Target, UPF0102 protein SAMN04488120_10392 from Gammaproteobacteria: MIRGAQAEDAALALLQRRGLELVARNFRCRGGELDLVMLDDDVLVIVEVRARTHPGFAGAAESVDARKRARLVAATQMFLLAYPHHAQRAVRFDLVAYDGNRAEWIQAAFDG

Starting nanobody binder, numbered sequentially along its chain: EVQLVESGGGLVRAGGSLRLSCAASLRTLSGNNYPMGWFRQDPGKEREFVAAISMGNDMTSYPDSVKGRFTISKDNARNAVYLQMNNLKPEDTAVYYCAVARLNSRTMKVTLYWGQGTQVTVSS

The two are predicted to dock like this:
């Protein structure tokens, strides 16, 4: 992925400038990962960071995205079991997508 | 309502092993996309996370304090998880609780469910 190594750093900086607080980054468990876990007031925000989406594969990307959504939900539940003081917060799934240098922040990009 | 029943606790000598079991009465839990896990609590202290496994895949998580000694496993047919505890030390003495986390898709909140706990005592 072009700029993938730096995209998470850029997304974190962007979201922090917008007032979100970092809770965790690169939460890893065997078989899953969350890129950024942030707080927007009392809402726990799971942020997926992506670099450049190729338009010609929108249909195929949606099929893969459905599997990715299920994995993100599972990893989020693992995170909240591991860090239970964040339980009871509402959860939101956001996407930060980069097209070159341009970022698009899509809040509530999907439901769980 | 989710009900969790722990078993397998007891008294064991330092250096020994125990295997804890947690069975979920989950006729009301559809699907397997949720984790089950273990916590422990010393008297007068807060609960400490010990291990978790996703019932729908092979995702696992451990804190550094137990890596290499404790192993979580699952049996989806029985809606059960197991904690294999090896090379036990007196510091592992605690009440061990089973837990489940579920995302409610309507409220977008995660709810934790807890068992009653099972005592593990490690003597020197």
């Amino acid at each position: 992925m072009i700029r993938g190594a730096q995209a998470e750093d850029a997304a974190l900086a962007l979201l922090q400038r917008r007032g979100l607080e970092l809770v965790a980054r690169n939460f890893r468990c065997r078989g899953g990962e969350l890129d950024l876990v942030m707080l927007d007031d009392d809402v726990l925000v799971i942020v997926e960071v992506r670099a450049r989406t190729h338009p010609g594969f929108a249909g195929a990307a949606e099929s893969v995205d459905a599997r990715k959504r299920a994995r993100l939900v599972a990893a989020t539940q693992m995170f909240l079991l591991a860090y239970p003081h964040h339980a009871q917060r509402a959860v939101r799934f956001d996407l930060v997508a980069y097209d070159g240098n341009r970022a698009e922040w899509i809040q509530a990009a999907f439901d769980g | 309502e989710v009900q969790l029943v722990e078993s397998g606790g007891g008294l064991v000598r330092a250096g020994g092993s125990l295997r804890l079991s947690c069975a979920a009465s989950l006729r009301t839990l559809s699907g397997n996309n949720y984790p089950m896990g273990w916590f422990r609590q010393d008297p007068g202290k807060e609960r400490e996370f010990v291990a978790a496994i996703s019932m729908g895949n092979d995702m696992t998580s451990y804190p550094d304090s137990v890596k290499g000694r404790f192993t979580i496993s699952k049996d989806n047919a029985r809606n059960a998880v197991y904690l294999q505890m090896n090379n036990l030390k007196p510091e592992d003495t605690a009440v061990y609780y089973c837990a489940v986390a579920r995302l409610n898709s309507r409220t977008m909140k995660v709810t934790l469910y807890w068992g009653q706990g099972t005592q593990v005592t490690v003597s020197s």

All structures and outcomes here are computed, with none measured by experiment.

## Step 1: N33L

Does N33L make the binder–target association less stable?

Result: No, predicted stability is about the same. In CDR1, binder N33 makes a backbone hydrogen bond to target Q77, whereas leucine rests against target A70. The loss and gain may cancel. The starting design remains the reference, the best so far, on which each step is built and judged.

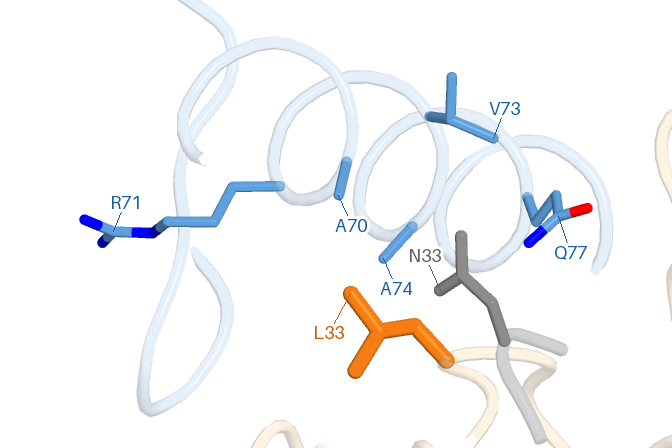
N33L near target A70 and Q77, with the old side chain gray, the new one orange and target residues blue. Each close-up shows one of several predicted models, with close polar atoms joined by dashes; the description keeps to bonds found in a majority of the models.

## Step 2: P35K+D58N+A99V

Is P35K+D58N+A99V a better, worse or equivalent binder?

Result: A far worse binder is predicted. In the reference, binder P35 sits against target Q77, M78 and L81, while binder D58 and A99 only graze the target. The variant cannot be placed reliably. Lysine's charge may suit that largely nonpolar patch poorly, but no change is tested alone.

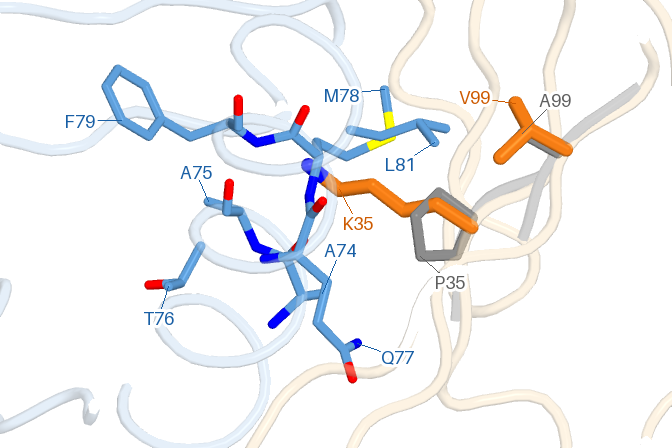
P35K and A99V, overlaid on the reference pose, near target Q77, M78 and L81.

## Step 3: R102N

How does predicted affinity respond to R102N?

Result: Predicted affinity rises, and this variant becomes the reference. Both arginine and asparagine at this CDR3 position only brush target Q77, and binder A52 loses its contact with target L81. The contacts do not explain the gain.

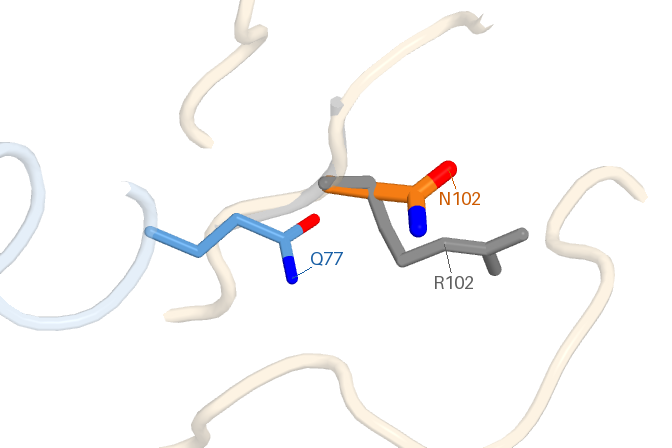
R102N beside target Q77.

## Step 4: I53N

Would I53N give a stronger or weaker binder?

Result: Weaker, by prediction. Either residue at this CDR2 position scarcely reaches target M78. Binder S54 gains contact with that methionine, while binder P35 loses target L81, so the isoleucine may matter indirectly, by supporting the loops.

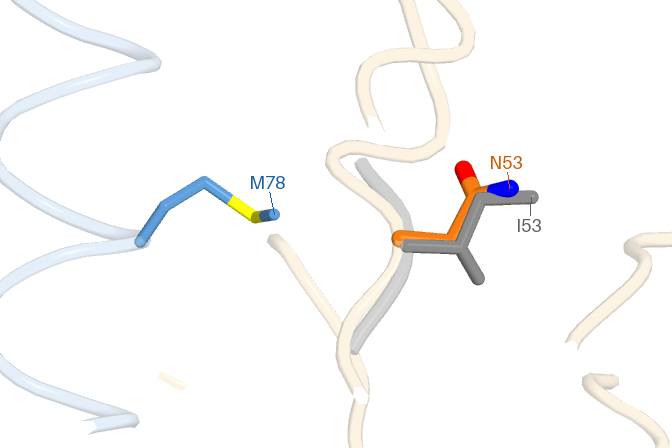
I53N beside target M78.

## Step 5: M59I

With M59I, does the binder become less sticky toward the target?

Result: Yes, it is predicted to be far less sticky. Binder M59 spans target C29, G31 and G32 and the helix residues A74, A75 and M78. With isoleucine, no dependable pose emerges. This space among mostly small residues probably suits a flexible, unbranched chain.

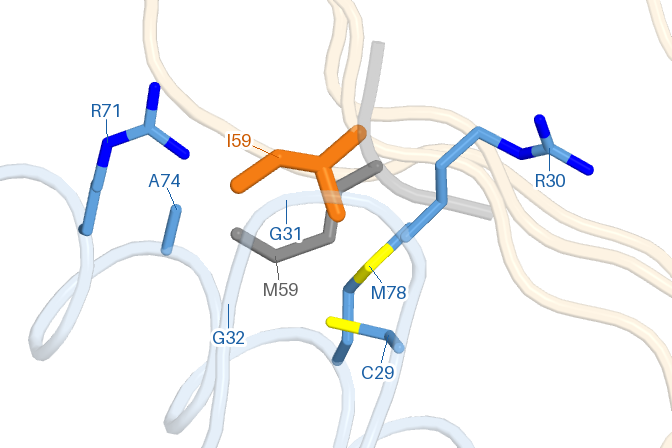
M59I among target C29, G31, G32, A74 and M78.

## Step 6: V110L

Suppose V110L is present. Is this a poorer binder?

Result: Yes, a poorer one is predicted. Binder V110 in CDR3 leans on target L80, and the leucine variant's placement is uncertain. Both side chains are nonpolar, which suggests that size or shape matters here.

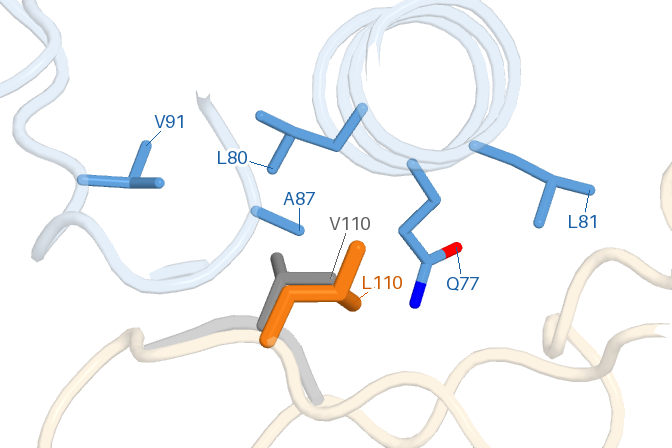
V110L near target Q77, L80 and A87.

## Step 7: A101G

Does A101G make the association less stable?

Result: Yes, the modelled association is less stable. Removing the methyl group nearly erases this position's contact with target L81. Binder V110 gains backbone hydrogen bonds to target A87 and Q88, but binder L103 and M108 lose theirs to target Q77 and V91, and binder K109 leaves target A90. Alanine seems to help seat CDR3.

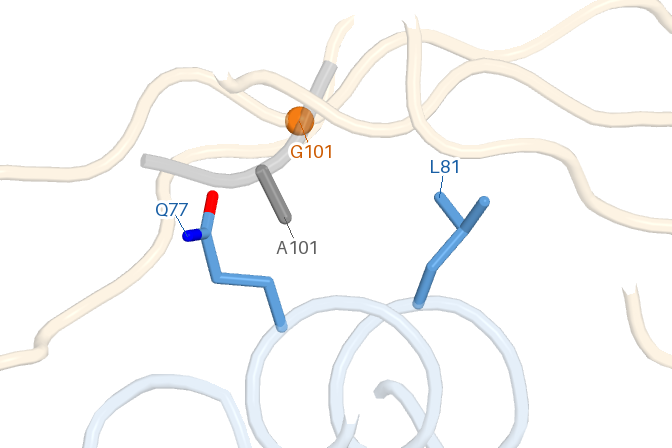
A101G beside target Q77 and L81.

## Step 8: P35V

Evaluate P35V: better binder, worse binder, or equivalent?

Result: A far better binder is predicted, and P35V joins R102N in the reference. Valine keeps proline's contacts with target Q77, M78 and L81 and adds A74. Binder A101 and V110 now also press against target Q77, although binder F39 loses target P84 and binder M59 loses target M78. A compact, branched side chain appears to fit this helix face, and releasing proline's backbone constraint may help.

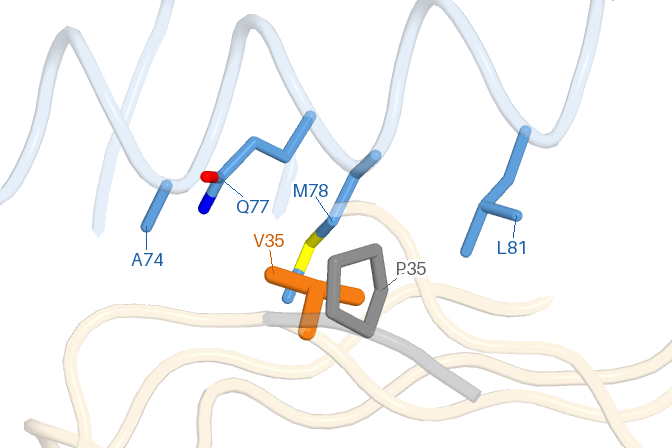
P35V against target A74, Q77, M78 and L81.

## Step 9: V35F

What happens to predicted affinity with V35F?

Result: Predicted affinity falls sharply. Binder V35 nestles against target A74, Q77, M78 and L81, whereas phenylalanine yields no trustworthy arrangement. The ring is probably too bulky so close to the helix.

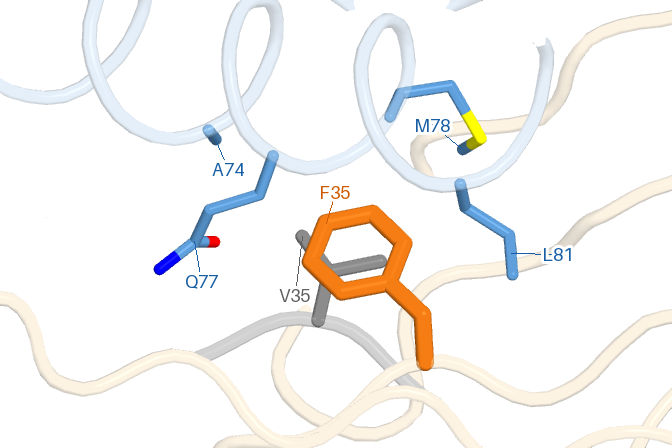
V35F near target A74, Q77, M78 and L81.

## Step 10: Y34F

Would you call the Y34F variant a stronger or weaker binder?

Result: Neither; it is predicted to be comparable, and the reference keeps Y34. Both rings only skim target Q77, so the tyrosine hydroxyl seems to contribute little.

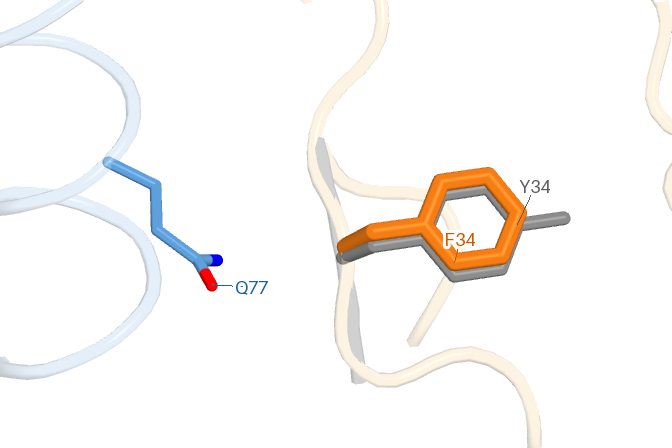
Y34F beside target Q77.

## Step 11: N33T+A101M+L103D

Is the binder less sticky with N33T+A101M+L103D?

Result: Yes, far less sticky in the prediction. In the reference, binder N33 is peripheral, binder A101 meets target Q77 and L81, and binder L103 lies against target V73, Q77 and F93. The variant has no reliable pose. Charge at 103 or crowding at 101 could be responsible, but the effects cannot be separated.

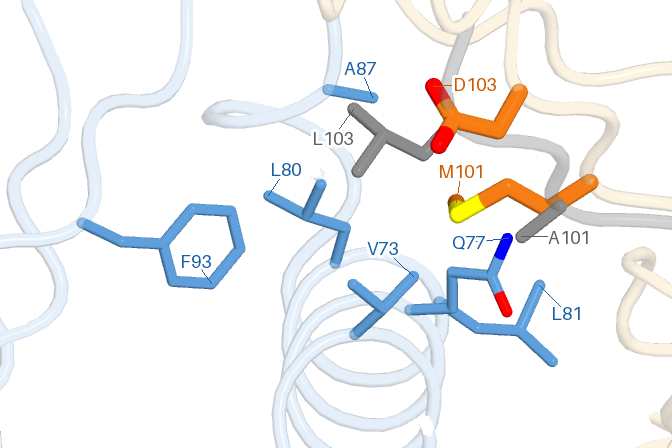
A101M and L103D near target V73, Q77, L81 and F93.

## Step 12: V35L+N102D+L103V

Would V35L+N102D+L103V make this a poorer binder?

Result: Yes, a far poorer one is expected. Binder L35 misses target A74, and binder D102 has no lasting contact. Binder V103 still touches target Q77 but loses the hydrogen bond to it, along with target V73 and F93. Binder M108 also loses its backbone bond to target V91. Gains elsewhere, such as binder F39 meeting target P84, apparently cannot compensate.

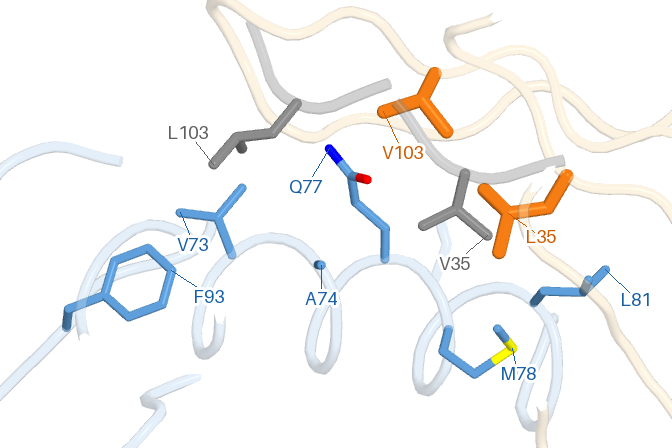
V35L and L103V near target V73, A74, Q77 and F93.

## Step 13: S30R+V35P+N102G

Is the association less stable with S30R+V35P+N102G?

Result: Yes, computed stability drops greatly. Binder position 30 makes no persistent contact either way, and 102 stays marginal. Proline at 35 gives up target A74 and M78, while target Q77 loses its packing with binder A101 and V110 and its hydrogen bond with binder L103. Step 8 points toward the proline, though the other changes may contribute.

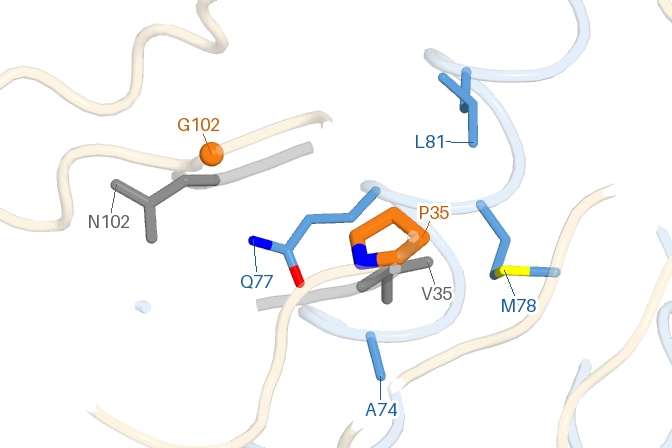
V35P and N102G near target A74, Q77, M78 and L81.

## Step 14: Y34N+A101T+V110L

How does Y34N+A101T+V110L rate: better, worse or equivalent?

Result: A worse binder is predicted. Binder position 34 remains marginal. Binder T101 keeps target L81 and trades packing against target Q77 for a hydrogen bond, while binder L110 retains target Q77 and L80. Binder V35 and L112 lose target A74 and A87, respectively. The larger CDR3 side chains may disturb the surrounding fit, consistent with step 6.

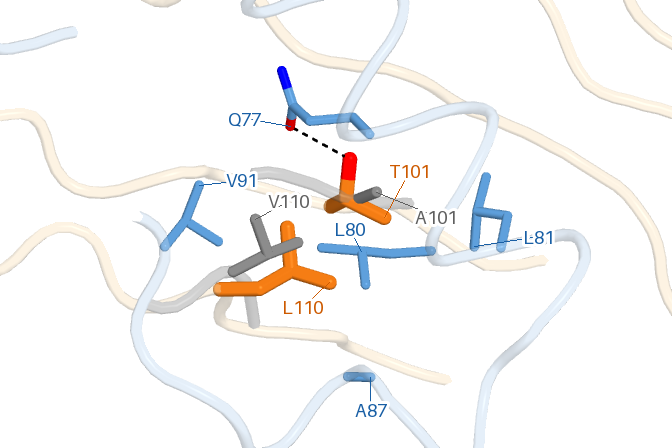
V110L and A101T near target Q77, L80 and L81.

## Step 15: N33T+S105F+V110M

How does N33T+S105F+V110M affect predicted affinity?

Result: Predicted affinity falls steeply. Binder T33 gains a backbone hydrogen bond to target Q77, and binder F105 reaches target V73 and G112, where serine has no regular partner. However, binder M110 keeps target L80 but loses Q77, binder V35 loses target A74, and binder M108 stops packing against target V91. New peripheral contacts may be worth less than the central ones lost.

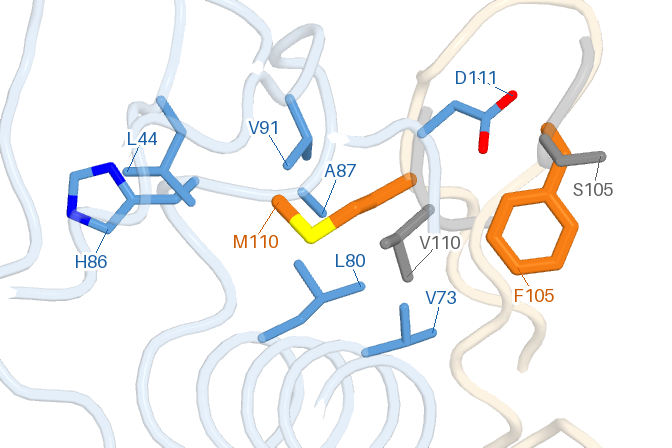
V110M and S105F near target V73, L80 and V91.

## Step 16: L103A

If L103A is made, is the binder stronger or weaker?

Result: Much weaker, as modelled. Alanine still touches target Q77 but loses leucine's backbone hydrogen bond there and its reach to target V73 and F93. Binder M108 also lets go of target V91, and binder V35 of target A74. A large nonpolar side chain at 103 likely anchors CDR3.

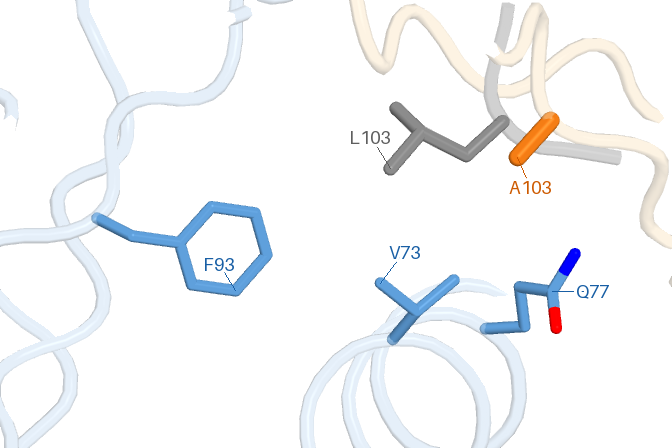
L103A near target V73, Q77 and F93.

## Step 17: A52F+A101D+V110Y

Does A52F+A101D+V110Y leave the binder less sticky?

Result: Yes, predicted stickiness is far lower. Binder position 52 shifts from target M78 to L81, binder D101 adds a hydrogen bond to target Q77, and binder Y110 keeps target L80 while exchanging Q77 for A87. Binder L103 and M108 lose their backbone bonds to the target. Together, the added bulk and charge may displace CDR3.

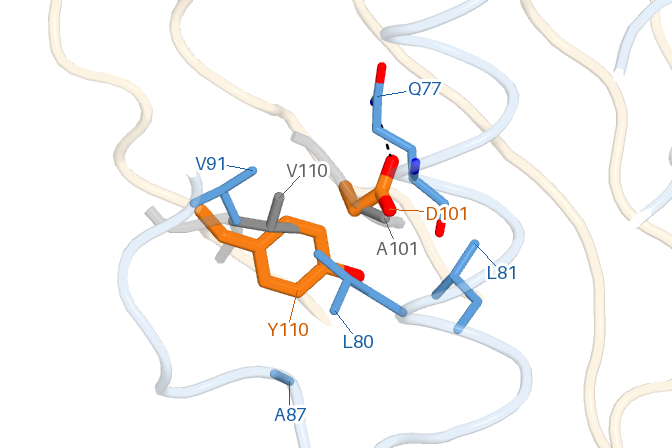
V110Y and A101D near target Q77, L80, L81 and A87.

## Step 18: T60S+L103F+K109R

Suppose T60S+L103F+K109R is present. Is the binder poorer?

Result: No, a better one is predicted, and all three changes enter the reference. Binder S60 preserves the backbone hydrogen bond with target R30. Binder F103 keeps leucine's contacts with target V73, Q77 and F93, perhaps filling that space more fully. Binder R109 stays against target A90 and adds a hydrogen bond to the backbone of target Q88, while binder L112 gains target L80. No single change can be credited.

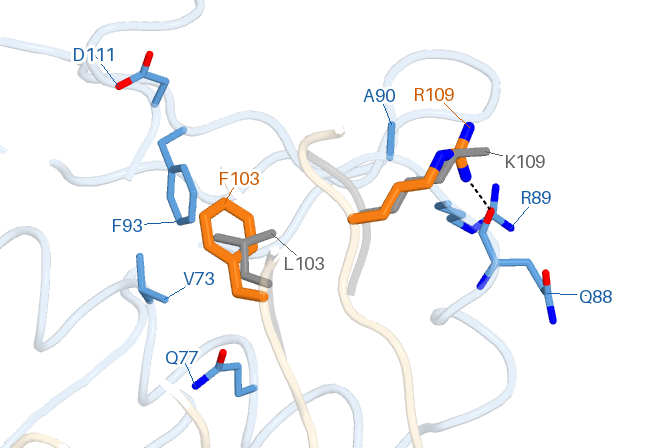
L103F and K109R near target V73, Q77, Q88, A90 and F93.

## Step 19: V110A

Does V110A make the association less stable?

Result: Yes, the modelled association is far less stable. Binder V110 fits against target Q77 and L80, whereas alanine only brushes target L80 and A87. Binder F103 gains target V91, but this apparently cannot make up for the lost packing.

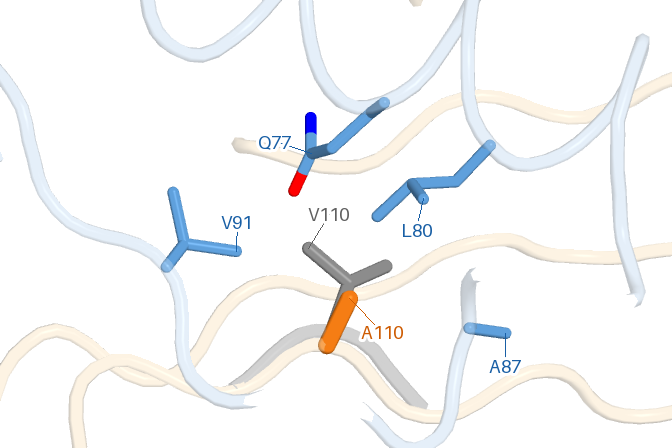
V110A near target Q77, L80, A87 and V91.

## What the predictions favor

The best design is the reference from step 18, carrying P35V+T60S+R102N+L103F+K109R. It is predicted to bind far better than the start, with a confidently modelled interface.

Final sequence: EVQLVESGGGLVRAGGSLRLSCAASLRTLSGNNYVMGWFRQDPGKEREFVAAISMGNDMSSYPDSVKGRFTISKDNARNAVYLQMNNLKPEDTAVYYCAVANFNSRTMRVTLYWGQGTQVTVSS

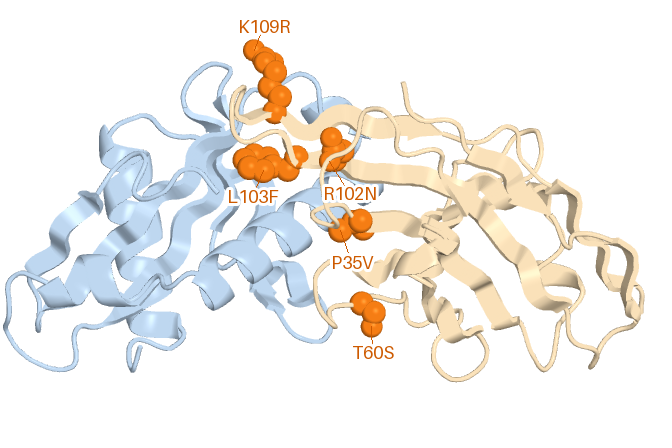
The final complex, with the target pale blue, the binder pale orange and side chains that differ from the start as orange spheres.

The predictions favor closely sized nonpolar side chains along the target helix from V73 to L81. On the binder, that means valine at 35 and 110, alanine at 101, and a large residue at 103, leucine or phenylalanine, reaching target V73 and F93. Methionine at binder 59 bridges the helix and target C29, G31 and G32.

Around this core, the favored design keeps backbone hydrogen bonds from binder 60, 103 and 108 to target R30, Q77 and V91, and binder R109 bonds to the backbone of target Q88. Asparagine is preferred to arginine at binder 102, for unclear reasons.

On the binder, the predictions disfavor proline or phenylalanine at 35, asparagine at 53, isoleucine at 59, leucine at 110, and trimming 101, 103 or 110. Charges at 35, 101 or 103 also fare badly, though only tested in combinations. Extra contacts seem a poor trade when they unsettle the core.